Substitutions in a minibinder against a Nitrincola DUF7352 protein

The target is a DUF7352 domain-containing protein from Nitrincola. Its binding site is a patch of beta strands and adjoining loops, with several aromatic side chains among polar ones.

Target sequence: MKTIRQVTLDAHKPVNELLLREGYRIVKTEFSLLNQSIVAWIEEPLRADLPLLPCFLKVIENSQPVPLVYEYVSSAFNPFESKAVHLFKVPESVARAEPTTLSAVA

Starting minibinder, 65 residues: MREMKERLMLRGFEGSVEFLENSQGEEAAIRFLENNYSYMSRRVREIMEKKYPKEFRELERRRRQ

All structures here, and all gains, losses and neutral effects, are computational estimates rather than measurements.

At the start, the binder's first helix sets Phe13 against target Phe77 and hydrogen bonds through Ser16 to target Asn62. Its Phe19, Leu20 and Gln24 cover a patch that includes target Val66, Tyr72, His86 and Phe88. From the second helix, Ala28, Phe32, Asn36 and Tyr39 run along the target from Tyr72 to Pro79. This design is the first lead, and a substitution is carried forward only if it improves on the current lead.

G12K in the binder, compared with the starting design, produces looser predicted binding. Gly12, in the first helix, only grazes target Asn62, Phe77 and Ser82, and with lysine the binder cannot be placed reliably. A long, charged side chain probably fits poorly among these residues.

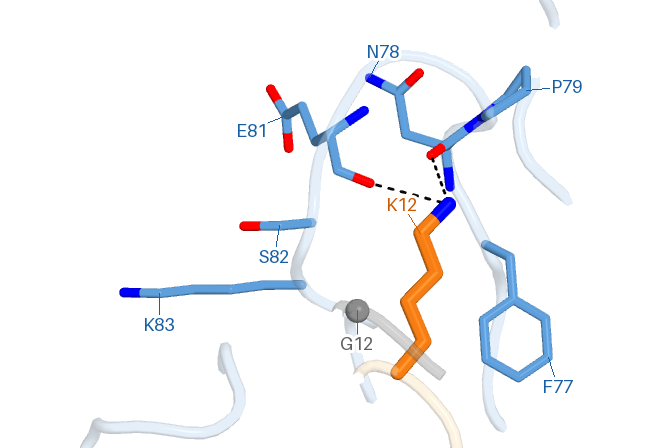
G12K, with the old residue in gray, the new one in orange, and target residues including Phe77, Ser82 and Lys83 in blue. In every panel, a dashed line is a polar contact in that particular model; some don't hold up in repeat predictions, and the text doesn't count them.

In the L8F variant, predicted recognition of the target is poorer than in the current lead. Leu8, in the first helix, brushes target Ser82, and phenylalanine does no more. The larger ring gains nothing, though the contacts do not explain why it does harm.

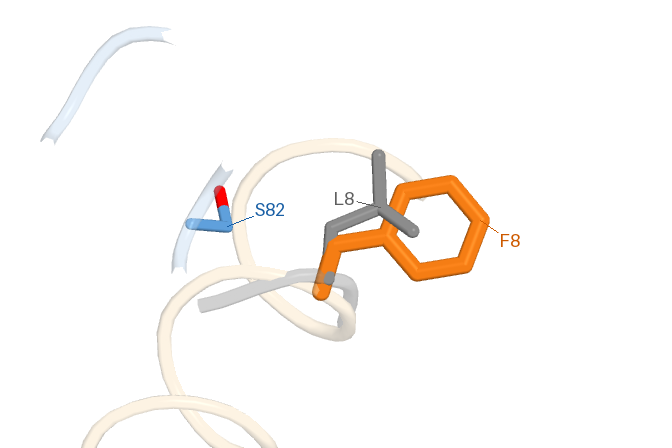
L8F beside target Ser82.

Grafting Q24S onto the current lead improves its predicted grip on the target. Gln24, in the first helix, rests against target Tyr72 and Phe88, whereas serine hardly reaches them. Binder Asn36 also loses its hydrogen bond to the backbone of target Phe77. Since less contact accompanies a better result, a small residue may relieve crowding beside the rings. Q24S is carried forward.

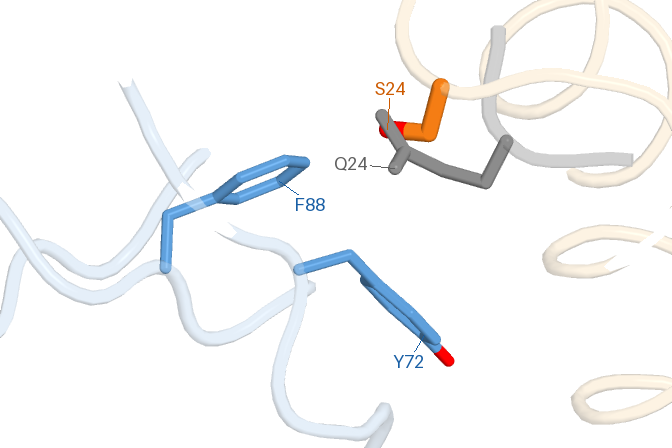
Q24S with target Tyr72 and Phe88.

If the current lead is edited by S16L, it is expected to bind much less strongly. Ser16, in the first helix, hydrogen bonds to target Asn62, and the leucine variant has no dependable binding arrangement. Leucine removes the hydroxyl and adds nonpolar bulk, either of which could upset a close polar contact.

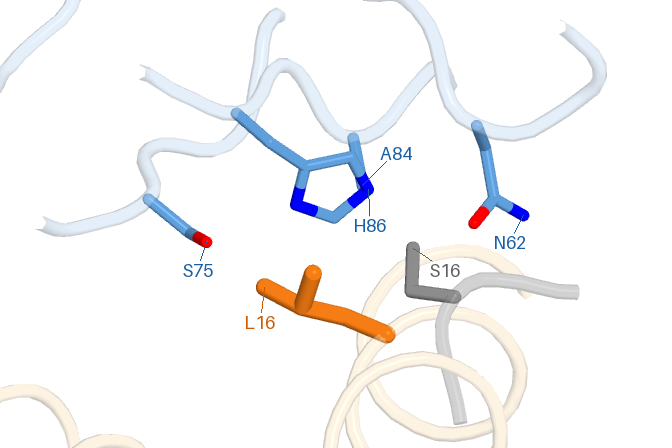
S16L with target Asn62, Ser75, Ala84 and His86.

S23F produces far looser predicted binding than the current lead. Ser23, in the first helix, lies against target Val66, and with phenylalanine the complex becomes uncertain. Valine might seem a good partner for a ring, but the gap between the proteins is probably too narrow for one.

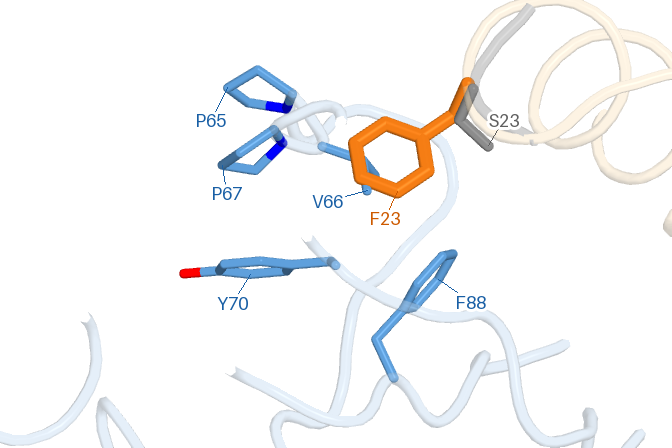
S23F laid onto the earlier design's pose, with target Pro65, Val66, Pro67, Tyr70 and Phe88.

In the M9W variant, modelled recognition is poorer than in the current lead. Met9, in the first helix, contacts target Phe77. Tryptophan keeps that contact, reaches target Pro79 and Ser82, and hydrogen bonds to the latter. However, binder Asn36 loses target Phe77 and binder Tyr39 loses target Pro79, suggesting that the indole gains its contacts at the second helix's expense.

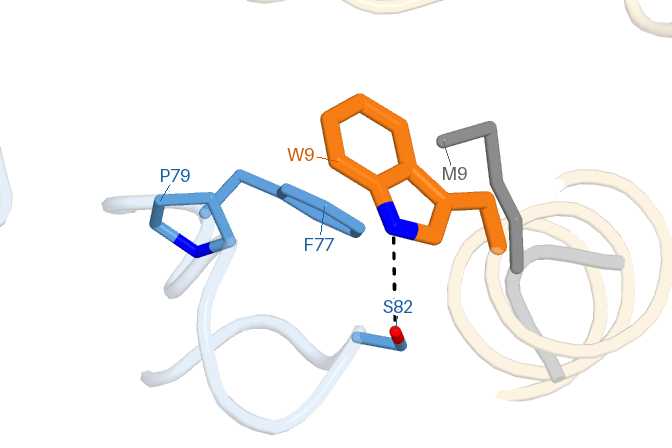
M9W with target Phe77, Pro79 and Ser82.

Grafting R31T onto the current lead leaves its predicted grip about the same. Arg31, in the second helix, skims target Tyr72 and Val73, while threonine makes no consistent contact. The arginine apparently contributes little in this design, but with no gain from replacing it, it stays.

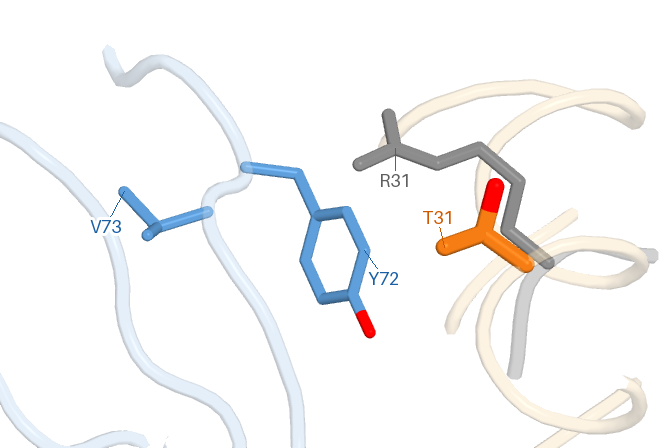
R31T with target Tyr72 and Val73.

With S24E, the binder is expected to bind much less strongly than the current lead. Glutamate presses against target Tyr72, which serine only grazes, and the bond from binder Asn36 to the target Phe77 backbone returns. Both features recall the original glutamine. The longer side chain may bring back crowding, with the added cost of partly burying a charge.

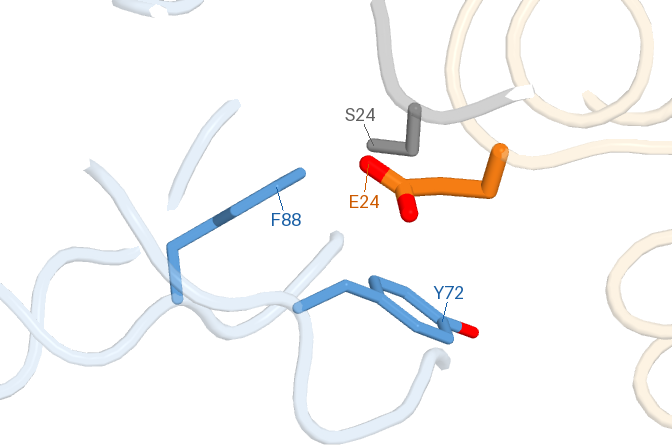
S24E with target Tyr72 and Phe88.

F13W, compared with the current lead, produces looser computed binding. Either ring at this first-helix position lies against target Phe77, but with tryptophan, binder Tyr39 loses target Pro79. As with M9W, extra bulk here seems to disturb the neighbouring helix.

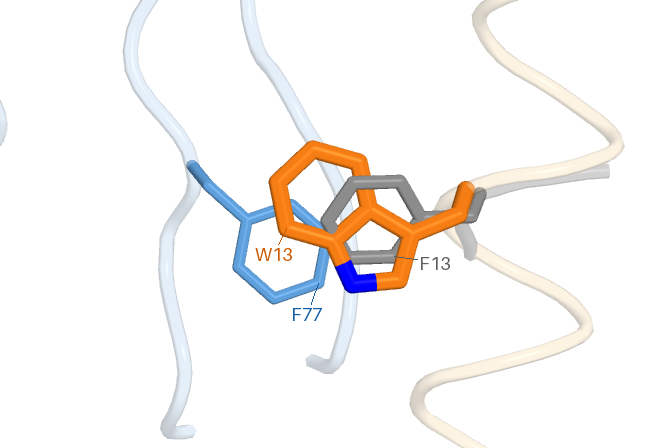
F13W beside target Phe77.

In the S24F variant, predicted recognition is far poorer than in the current lead. Serine's light touch on target Tyr72 and Phe88 gives way to a complex with no reliable arrangement. Serine now outperforms an amide, an acid and an aromatic ring, which points to size as the likely constraint.

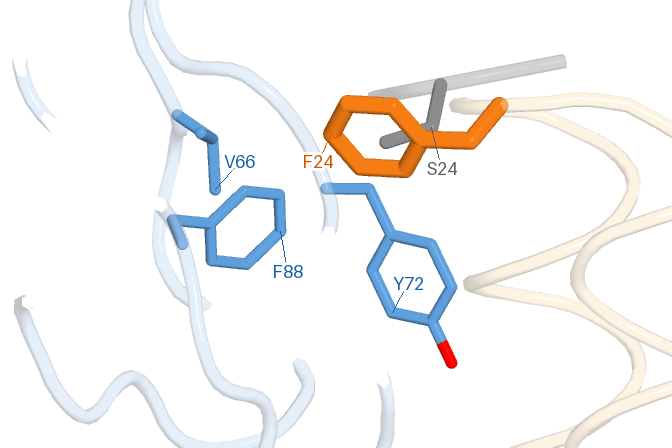
S24F with target Val66, Tyr72 and Phe88.

Grafting F32G onto the current lead loosens its modelled grip. Phe32, in the second helix, covers target Ser75 and Ala84, whereas glycine scarcely meets target Tyr72 and Ser75. Binder Asn35 gains contact with target Ser75 and bonds to its backbone, but binder Ser16 loses its bond to target Asn62. Removing the ring probably leaves a hollow, and glycine also tends to destabilize helices.

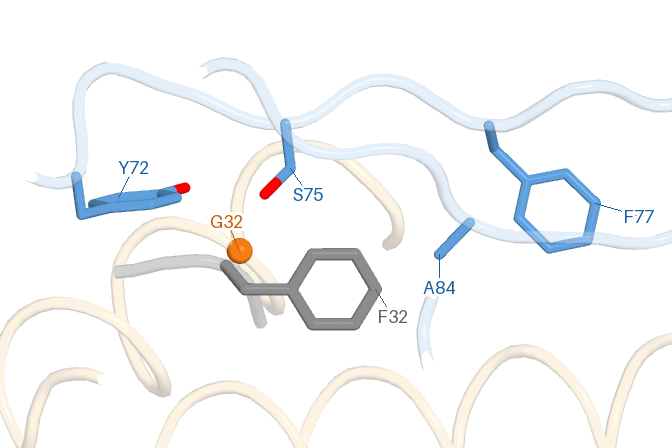
F32G with target Tyr72, Ser75, Phe77 and Ala84.

If the current lead is edited by F19L, it is predicted to bind more strongly. At this first-helix position, leucine gives up target Ile60 but keeps target Asn62, Val66, His86 and Phe88. New hydrogen bonds join the binder's Gly12 backbone to target Asn62 and binder Ser16 to target His86. Binder Ser23 also reaches target Phe88, although binder Asn36 loses target Phe77. The smaller hydrophobic residue seems to let the first helix settle closer. F19L joins Q24S in the lead.

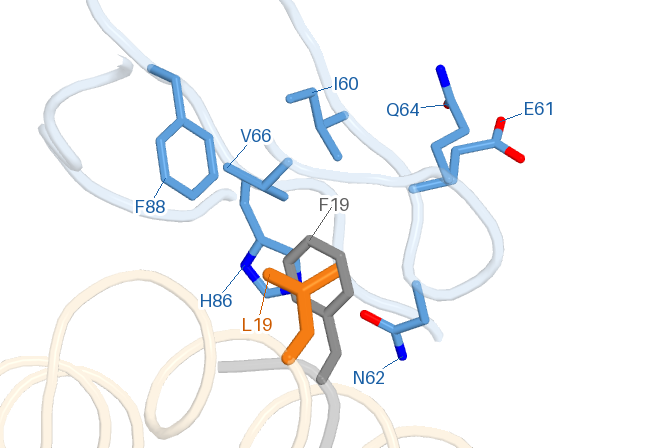
F19L with target residues including Ile60, Asn62, Val66, His86 and Phe88.

L20K produces far looser predicted binding than the current lead. Leu20, in the first helix, nestles against target Tyr72 and His86, and the lysine variant cannot be positioned with confidence. Lysine likely spoils a hydrophobic contact by putting a charge where water has little access.

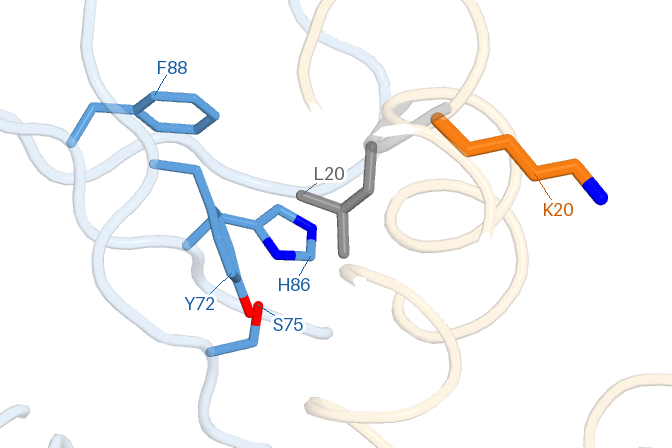
L20K with target Tyr72, Ser75, His86 and Phe88.

In the F32W variant, computed recognition is much poorer than in the current lead. Binder Phe32 now sits against target Ser75, Ala84 and His86, and tryptophan yields no trustworthy placement. Together with the glycine result, this suggests a space that phenylalanine fills and an indole overfills.

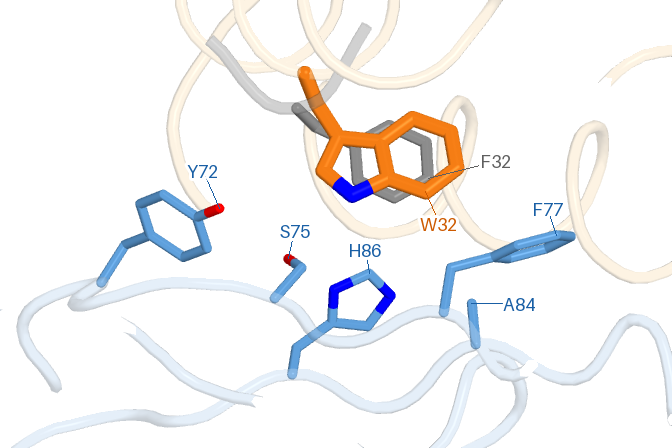
F32W with target Tyr72, Ser75, Phe77, Ala84 and His86.

Grafting Y39A onto the current lead leaves its predicted grip essentially unchanged. Tyr39, in the second helix, contacts target Phe77 and Pro79. Alanine keeps only the first, while binder Met9 picks up target Ser82. The ring appears dispensable, or its loss is offset. The lead keeps Tyr39.

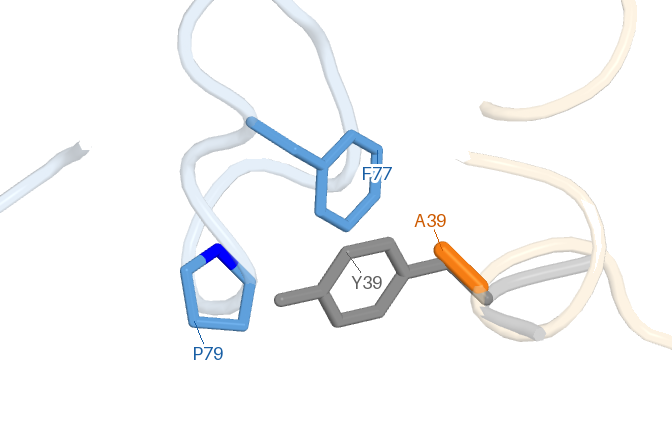
Y39A with target Phe77 and Pro79.

With N36Y, the binder is expected to bind about as strongly as the current lead. Asn36, in the second helix, only brushes target Phe77. Tyrosine lies along target Ser75, Ala76 and Phe77 and bonds to the Ser75 backbone, while binder Met9 gains target Ser82. The contacts do not explain why these additions bring no benefit, and Asn36 stays.

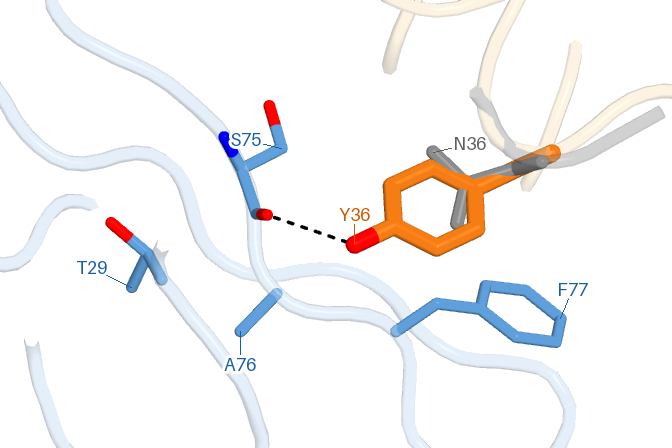
N36Y with target Thr29, Ser75, Ala76 and Phe77.

G12T, compared with the current lead, produces tighter predicted binding. Threonine preserves glycine's backbone bond to target Asn62, fits against target Phe77, Ser82, Lys83 and Ala84, and hydrogen bonds to the Ser82 backbone. Binder Asn36 also regains target Phe77. A short, neutral side chain apparently fills a niche that did not suit lysine in the starting design. G12T is carried forward.

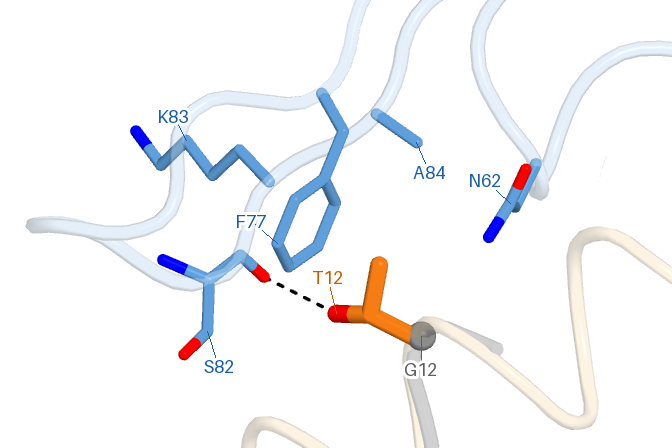
G12T with target Asn62, Phe77, Ser82, Lys83 and Ala84.

In the L8A variant, predicted recognition is about equal to that of the current lead. Binder Leu8 by now rests on target Ser82, which alanine hardly reaches. That contact seems to be worth little, and the substitution is not kept.

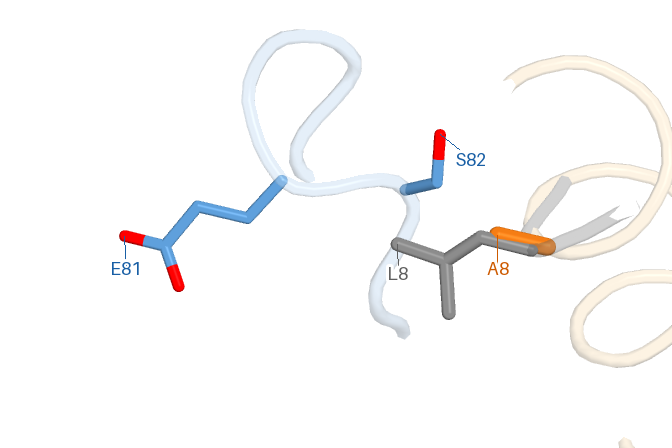
L8A with target Glu81 and Ser82.

The best design overall is G12T+F19L+Q24S. It is predicted to bind far better than the starting design, and its interface is modelled with confidence.

Final sequence: MREMKERLMLRTFEGSVELLENSSGEEAAIRFLENNYSYMSRRVREIMEKKYPKEFRELERRRRQ

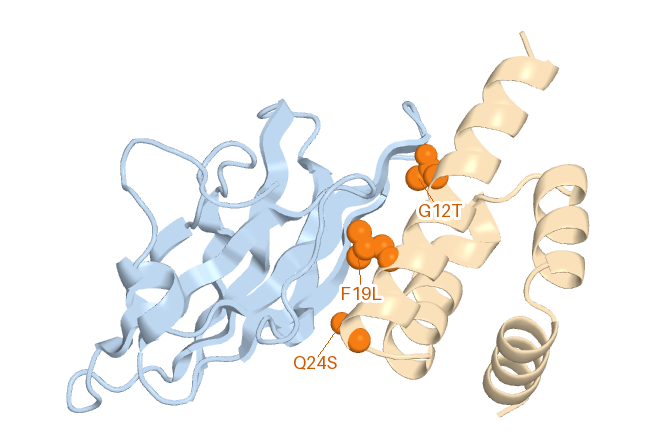
The whole final complex, with the target in pale blue, the binder in pale orange and the side chains of G12T+F19L+Q24S as orange spheres.

The predictions favor a first helix that lies close to the target and uses modestly sized side chains. Binder position 12 does best with threonine, which reaches the backbone of target Ser82, and position 16 with serine, which bonds to target Asn62 and His86. Leucines at binder positions 19 and 20 supply hydrophobic contact across target Val66, Tyr72, His86 and Phe88. Binder positions 23 and 24 favor a small residue such as serine, despite the hydrophobic surface nearby.

The models also favor phenylalanine at binder position 13, against target Phe77, and at position 32, over target Ser75, Ala84 and His86. Binder positions 31, 36 and 39 each tolerate the one substitution tried, although Arg31 bonds to the backbone of target Val73 in the final model and may matter more there. Binder position 8 accepts alanine, but fares worse with phenylalanine.

On the binder, the predictions argue against lysine at 12 or 20, glutamate at 24, leucine at 16, phenylalanine at 23 or 24, tryptophan at 9, 13 or 32, and glycine at 32. Extra contact alone is a poor guide on this surface: the favored side chains appear to be those that fit the available space and let the first helix keep its hydrogen bonds to the target.